A largely helical protein surface poses a mixed chemical problem: a binder must cover small alanines and larger hydrophobic side chains while accommodating the polar and charged groups among them. Here that surface belongs to an antibiotic biosynthesis monooxygenase from Gammaproteobacteria, and the binder is an antibody Fv.

Target sequence: MKTPGHFITAKVLIDPQWSVAEGRQALDDYCQAMRQESGCTLALALQDNSQPRRFILWERYENQEAYQQHFTRSHTAAFIKAGWVSLVDVVETTLPAKD

Starting design: VH: QVQLVQSGAEVKKPGASVKVSCKASGYTFTDYPLHWVRQAPGQGLEWMGYIHELINSIKYHQNFKDRVTMTRDTSISTAYMELSRLRSDDTAVYYCARDSDSEDSPGFMAYWGQGTTVTVSS VL: DIVMSQSPSSLSASVGDRVTITCKSSQSLYDLNYRRNWLAWYQQKPGKSPKLLIYWASSRASGVPDRFSGSGSGTDFTLTISSLQPEDFATYYCQQGIGEDTFGQGTKLEIK

Backbone model:
């Protein structure tokens, strides 16, 4: 790891209007689009083992600026507008410095 | 520069289908959704839906869900909107539109085709 | 569906006037991800495609004169033309971007 990075751990819930299969596919496609962003180094949609509609989006950006640029992408706006998921929680983290 | 060039005017009978094309240039075609919006004579703008191939997302307005199909042919950078079971009140100008590429304005329709007049009459 | 209601349906004004057009939505247009209101204003002249004027409720699109301004939040929004010019004769539409991008019914601005 060359930089501390800017990590996003987001808990999302597939909206009831979509089947689990539809929502999972949408999340996979979204993560593939995120991985194409020059500043995004990780994007995974991780399904809860016991709650099929619940996912963790685990993302890494080079820095906070790259994360802000994520919100300028058309795929980000399109995914949000489609209402595939609701956001339950989000945590922004950085690899801690070592003494 | 971004350009959206639409197919020419169509005259159709009730019960037929129409397929309007929108050829895009000046950008990476798959990176942005294309919207379809129509306008009946003397009326306002009516959003019909969009397609975004990169995230495999298609959404149709409920009023058109049973009759509209939106597709894209990426090999020729062309989007299509097909409306079936036409009625006289489908007479309108049909527009394709693309989201802004401004860093501050994703999700807003900044680029519009010239419009395609579809007339449905017996 | 989010219903968008514009007021007035039409108005007549003179060159130099300050013109105000309002738009109400049936639900808040505030987006928690962007922390902005997903509301746009478009201008359409007869026989032409719509032109984006304002996005995120108050941001002016490229090339739009500074006499056009947008304001409001939540459910109530306003487009203001501070000094009306002859070329501003057009129909104006608000549009919400939450889910199904719906338009208001339009406001026709006529020059006296």
């Amino acid at each position: 790891m060359k930089t501390p990075g800017h990590f996003i751990t987001a808990k999302v819930l597939i909206d009831p209007q979509w089947s689990v299969a539809e929502g999972r596919q949408a999340l996979d496609d979204y993560c593939q689009a995120m991985r194409q962003e020059s500043g995004c180094t990780l994007a995974l949609a991780l399904q809860d083992n016991s709650q099929p509609r619940r996912f963790i989006l685990w993302e890494r950006y080079e820095n906070q600026e790259a994360y802000q640029q994520h919100f300028t992408r058309s795929h980000t706006a399109a995914f949000i507008k489609a209402g595939w998921v609701s956001l339950v929680d989000v945590v922004e983290t950085t690899l801690p410095a070592k003494d | 520069q971004v350009q959206l060039v639409q197919s020419g005017a169509e005259v159709k009978k009730p019960g037929a289908s129409v397929k309007v094309s929108c050829k895009a240039s000046g950008y990476t075609f798959t990176d942005y959704p294309l919207h379809w919006v129509r306008q009946a004579p003397g009326q306002g703008l009516e959003w019909m839906g969009y397609i975004h191939e990169l995230i495999n997302s298609i959404k149709y307005h409920q009023n058109f869900k049973d009759r509209v199909t939106m597709t894209r042919d990426t090999s020729i950078s062309t989007a299509y909107m097909e409306l079936s079971r036409l009625r006289s009140d489908d007479t309108a100008v049909y527009y394709c539109a693309r989201d802004s590429d401004s860093e501050d304005s994703p999700g807003f329709m900044a680029y519009w085709g010239q419009g395609t007049t579809v007339t449905v009459s017996s | 569906d989010i219903v968008m209601s514009q007021s007035p349906s039409s108005l007549s004004a003179s060159v130099g006037d300050r013109v105000t057009i309002t738009c109400k939505s049936s639900q808040s247009l505030y987006d928690l991800n962007y922390r902005r209101n997903w509301l746009a204003w478009y201008q359409q002249k007869p026989g032409k495609s719509p032109k984006l004027l304002i996005y995120w409720a108050s941001s002016r699109a490229s090339g739009v004169p500074d006499r056009f301004s947008g304001s409001g939040s939540g459910t109530d929004f306003t487009l203001t033309i501070s000094s009306l010019q002859p070329e501003d004769f057009a129909t104006y539409y608000c549009q919400q971007g939450i889910g199904e991008d719906t338009f208001g019914q339009g406001t026709k601005l006529e020059i006296k």

All structures and outcomes here are computed, and none has been checked by experiment. Binder residues are labelled VH or VL, unlabelled residues belong to the target, and numbering is sequential along each chain.

## VH Y32Q

Problem: VH Y32, in CDR-H1, rests against target S74. What happens when glutamine replaces its aromatic ring?

Solution: The mutation is predicted to be tolerated, and the starting design stays. Glutamine only grazes S74, which suggests that the ring's packing contributes little.

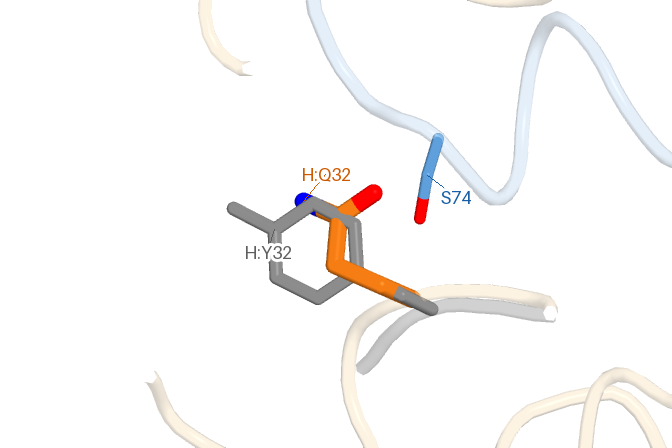
VH Y32Q beside S74, with the old side chain gray, the new one orange and the target residue blue. The close-ups each come from a single predicted structure, whose polar contacts are dashed; the text goes by what most predictions agree on, which may be fewer bonds.

## VH G107L

Problem: VH G107, in CDR-H3, makes faint contact with target A77 and K81. How does leucine fare here?

Solution: It is predicted to destabilize the complex, so glycine stays. No reliable pose emerges to explain why, though the loop may need glycine's small size or backbone freedom.

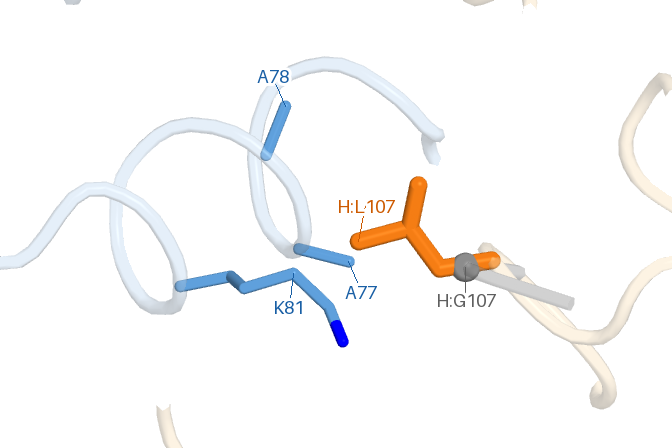
VH G107L with target A77, A78 and K81.

## VH Y50L

Problem: VH Y50, in CDR-H2, hydrogen-bonds to the backbone of A78. What follows from substituting leucine?

Solution: Affinity is expected to stay about level, and the mutation is not kept. Leucine cannot make that bond but lies against K81, so one contact may offset the other, or neither may matter much.

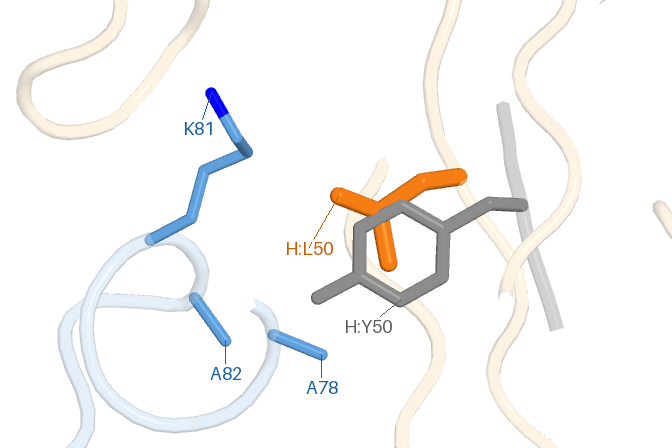
VH Y50L with target A78, K81 and A82.

## VL W38A + VL D101R

Problem: VL W38, in CDR-L1, covers A77 and K81, while VL D101, in CDR-L3, forms a salt bridge with K81. What if they become alanine and arginine, respectively?

Solution: The pair is predicted to be damaging and is dropped. The pose is uncertain. Removing the ring and placing a positive charge near K81 are both plausible causes, but this variant cannot separate them.

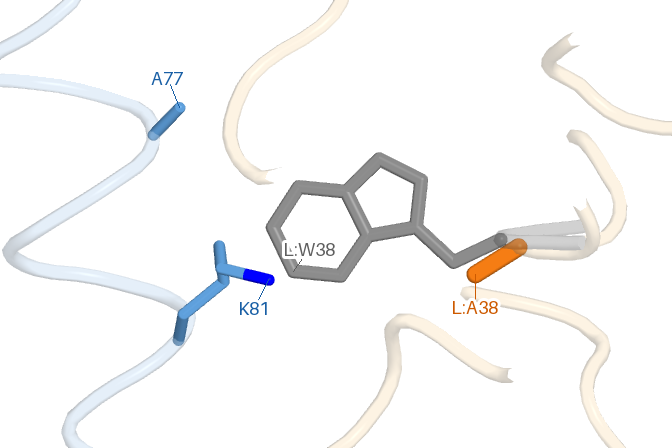
VL W38A with target A77 and K81, the variant laid onto the earlier design's pose.

## VH I55R

Problem: VH I55, in CDR-H2, sits against D29, A78 and F79. How does arginine suit this mix of acidic and nonpolar neighbours?

Solution: Arginine is expected to reduce affinity, so isoleucine remains. With no dependable pose, the reason is an inference: burying a long, charged side chain may cost more than pairing with D29 could repay.

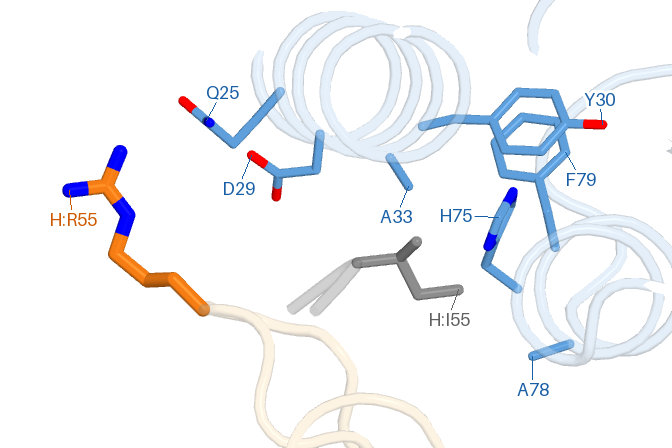
VH I55R, overlaid on the earlier pose, near target D29, Y30, H75, A78 and F79.

## VH I55L

Problem: With VH I55 still against D29, A78 and F79, what does its isomer leucine do?

Solution: Leucine is predicted to stabilize the complex, and this variant becomes the best design so far. It contacts Y30, H75 and A78. Elsewhere, A78 loses its hydrogen bond from VH Y50 and its packing with VH H52, and VL W38 leaves A77. Branching farther from the backbone may fit this patch well enough to outweigh those losses.

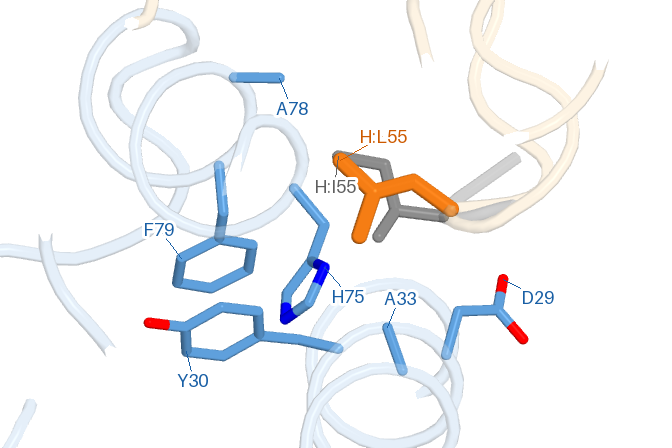
VH I55L among target D29, Y30, H75, A78 and F79.

## VL G97L

Problem: VL G97, in CDR-L3, now only brushes K81. What is the effect of leucine here?

Solution: The mutation is predicted to be advantageous and is carried forward. Leucine also scarcely reaches K81, and the salt bridge from VL D101 disappears, so the contacts do not explain the gain.

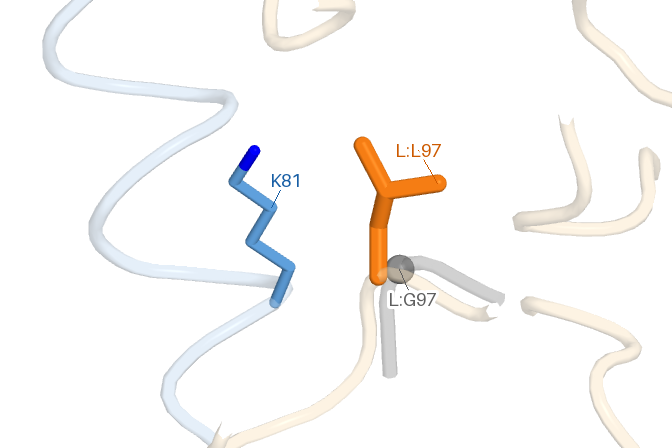
VL G97L beside target K81.

## VH P106L

Problem: VH P106, in CDR-H3, nestles against T72 and A77. What comes of exchanging it for leucine?

Solution: The exchange is expected to reduce affinity sharply, and proline stays. Leucine lies along T72, R73 and S74, away from A77, and the VH D31 backbone gains a hydrogen bond to S74. Proline's ring probably maintains a loop shape worth more than these new contacts.

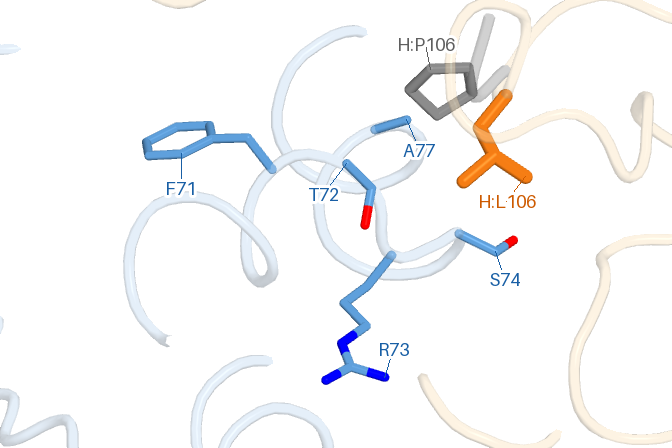
VH P106L with target T72, R73, S74 and A77.

## VL N33W

Problem: VL N33, in CDR-L1, touches I80. How does the interface respond to tryptophan?

Solution: Tryptophan is expected to enhance affinity and joins the best design so far. It keeps I80 and extends to F71 and L87. Its broad ring likely buries a hydrophobic patch that small, polar asparagine cannot cover.

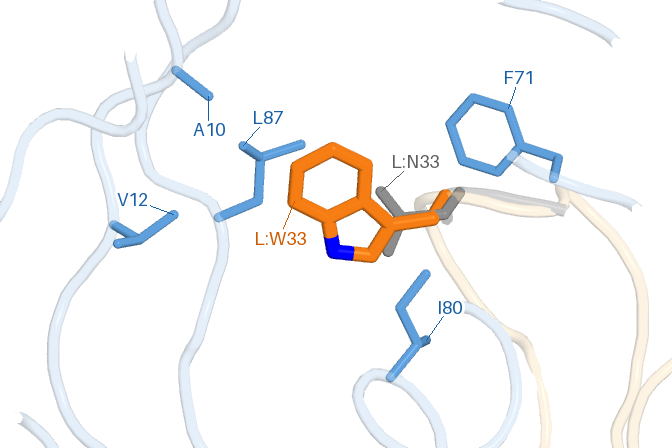
VL N33W with target A10, V12, F71, I80 and L87.

## VH L55T

Problem: VH L55 now contacts Y30, H75, A78 and F79. What does threonine do in its place?

Solution: Threonine is predicted to destabilize the complex severely and is discarded. It retains only H75. VH H52 loses its packing with H75 and VH P106 leaves A77, although VL L97 settles against K81. The shorter, more polar side chain probably leaves the aromatic patch underfilled.

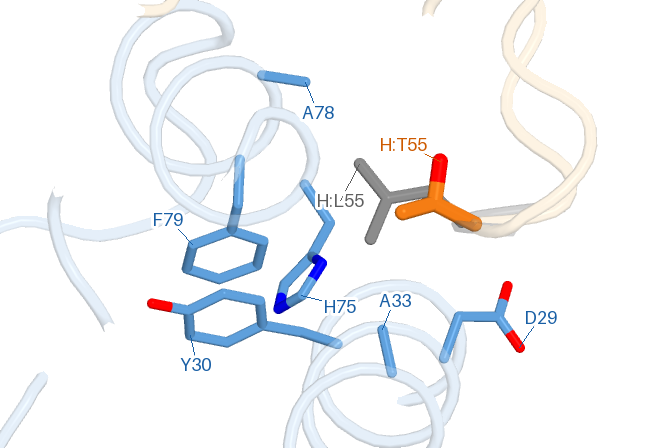
VH L55T among target Y30, H75, A78 and F79.

## VL I98D

Problem: VL I98, in CDR-L3, is in marginal contact with K81. What happens with aspartate near this lysine?

Solution: The change is predicted to be damaging, so isoleucine stays. Aspartate remains at the fringe of K81 without a salt bridge, while VH K59 gains a hydrogen bond to the A82 backbone and VL L97 packs against K81. These contacts leave the loss unexplained; an unpaired charge is one possible cost.

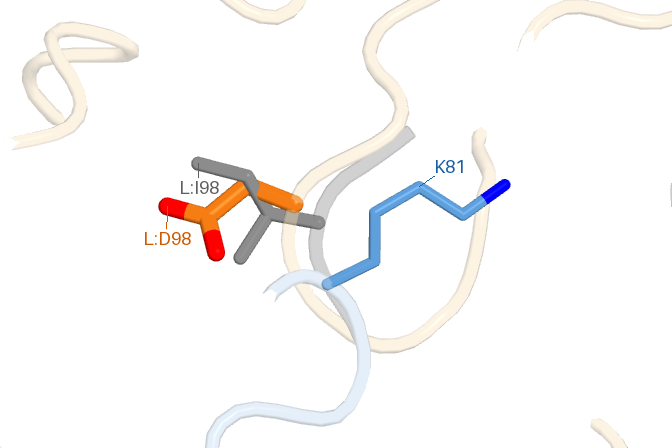
VL I98D beside target K81.

## VH Y50V

Problem: In the best design so far, VH Y50 lightly touches A78 and A82. How does valine compare?

Solution: Valine is predicted to be tolerated but is not adopted. It makes no persistent target contact. Together with VH Y50L, this suggests that the interface depends little on the tyrosine.

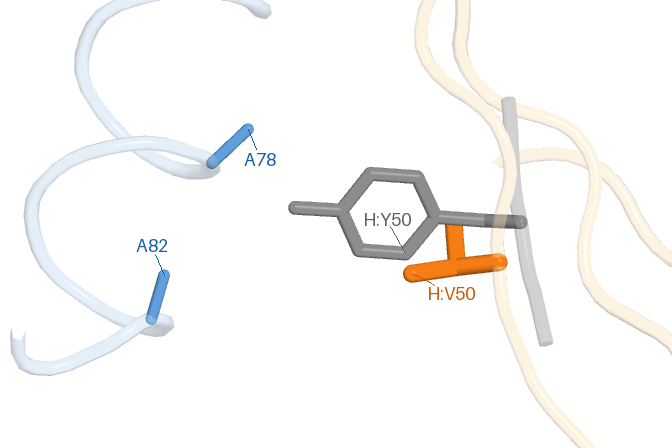
VH Y50V with target A78 and A82.

## VH D99N

Problem: VH D99, in CDR-H3, skims S74 and K81. What results from asparagine, similar in shape but neutral?

Solution: The mutation is predicted to be highly damaging, and aspartate stays. Asparagine has no stable target contact, and the VH G107 backbone loses its hydrogen bond to K81. New backbone bonds from VH D31 to S74 and VL L97 to K81, with added VL L97 packing, do not compensate. The carboxylate may organize CDR-H3 or attract the nearby lysine.

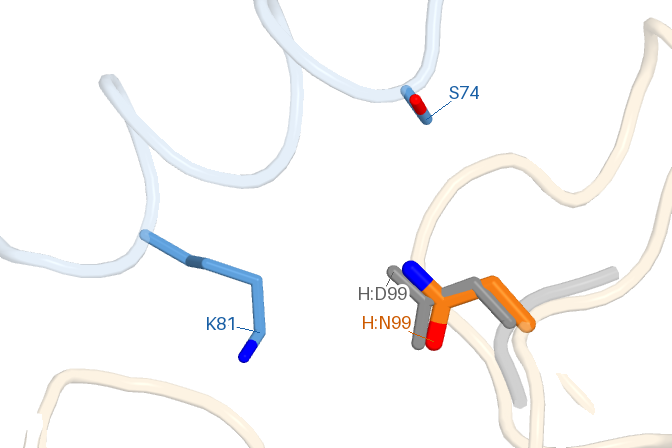
VH D99N with target S74 and K81.

## VH P33N + VH G107Y

Problem: VH P33, in CDR-H1, grazes S74, and the VH G107 backbone hydrogen-bonds to K81. What if they become asparagine and tyrosine, respectively?

Solution: Together they are expected to reduce affinity greatly, and neither is kept. VH N33 brushes S74 and A78, while VH Y107 trades the backbone bond for packing against K81. VH Y32 leaves S74, VL W38 leaves A77, and VL G99 loses its backbone bond to K81. In return, VL W33 reaches V12, and the VH D31 and VL L97 backbones bond to S74 and K81. Crowding around K81 would fit the VH G107L result, but either mutation could contribute.

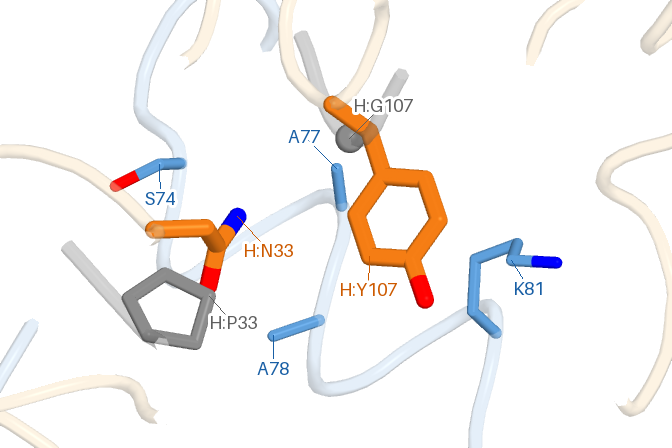
VH P33N + VH G107Y with target S74, A77, A78 and K81.

## VH L54K + VL D101E

Problem: VH L54, in CDR-H2, lies against A33 and H75, while VL D101 currently has no lasting target contact. How do lysine and glutamate, respectively, fare?

Solution: The pair is predicted to stabilize the complex, and both are carried forward. VH K54 keeps only A33, while VL E101 packs against K81 and forms a salt bridge with it. VL L97 also meets K81, and the VH D31 backbone bonds to S74. Glutamate's longer reach is a plausible explanation, but neither mutation is tested alone.

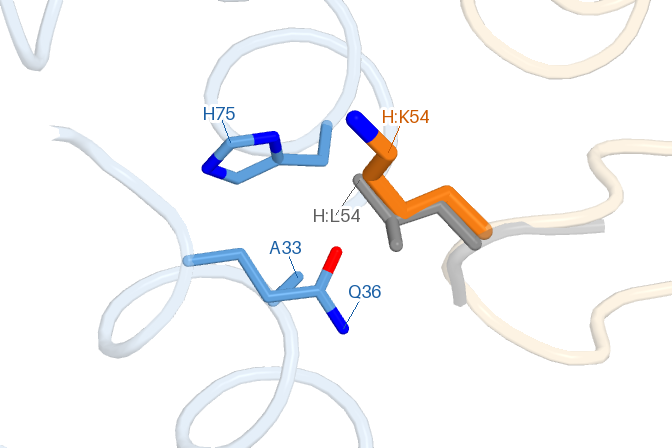
VH L54K with target A33, Q36 and H75.

## VH P33L + VH D99Y

Problem: VH P33 makes slight contact with S74, as does VH D99 with S74 and K81. What follows when they become leucine and tyrosine, respectively?

Solution: This variant is predicted to destabilize the complex strongly and is set aside. It yields no trustworthy pose. Losing the carboxylate may matter, as VH D99N suggests, but the added bulk or the missing proline could too.

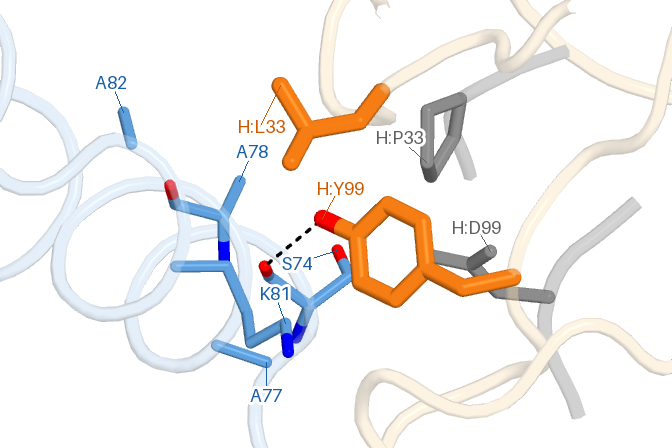
VH P33L + VH D99Y with target S74, A77, A78, K81 and A82.

## VH H52L

Problem: VH H52, in CDR-H2, hydrogen-bonds to S74 and rests against H75 and A78. What does leucine do here?

Solution: Leucine is predicted to be tolerated, with no gain, so histidine stays. It only skims H75 and A78. The VH D31 bond to S74 also goes, as does the packing of VH P106 with A77 and VL E101 with K81. The contacts do not explain why these losses cost so little.

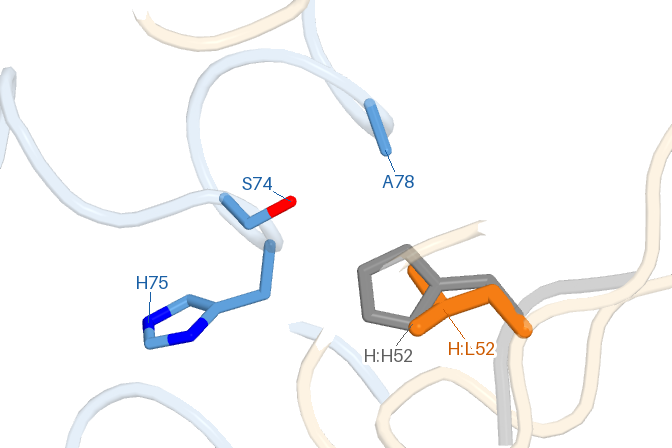
VH H52L with target S74, H75 and A78.

## What the target wants

The best design overall carries VH L54K + VH I55L + VL N33W + VL G97L + VL D101E, which together are expected to enhance affinity greatly over the start, with a confidently modelled interface.

Final design: VH: QVQLVQSGAEVKKPGASVKVSCKASGYTFTDYPLHWVRQAPGQGLEWMGYIHEKLNSIKYHQNFKDRVTMTRDTSISTAYMELSRLRSDDTAVYYCARDSDSEDSPGFMAYWGQGTTVTVSS VL: DIVMSQSPSSLSASVGDRVTITCKSSQSLYDLWYRRNWLAWYQQKPGKSPKLLIYWASSRASGVPDRFSGSGSGTDFTLTISSLQPEDFATYYCQQLIGEETFGQGTKLEIK

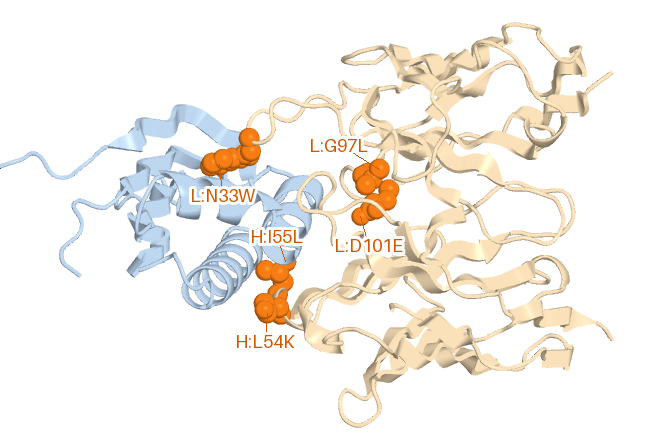
The final complex, with the target pale blue, the binder pale orange and side chains that differ from the start as orange spheres.

The predictions favor well-fitted hydrophobic side chains on the target's nonpolar patches: leucine at VH 55 against Y30, H75, A78 and F79, and tryptophan at VL 33 over A10, F71, I80 and L87. The neighbouring VL Y34, never varied, adds packing and hydrogen bonds to the target backbone.

Around K81, they favor packing from VL W38 and VL L97, backbone hydrogen bonds from VH G107 and VL G99, and an acid at VL 101, though the evidence for VL 38 and VL 101 comes only from paired mutations. In CDR-H3, they favor keeping the charge of VH D99, the rigid ring of VH P106 and the small size of VH G107.

VH 32, VH 50 and VH 52 accept the substitutions tried. The predictions argue against arginine or threonine at VH 55, aspartate at VL 98, neutralizing VH D99, and adding bulk at VH 106 or VH 107.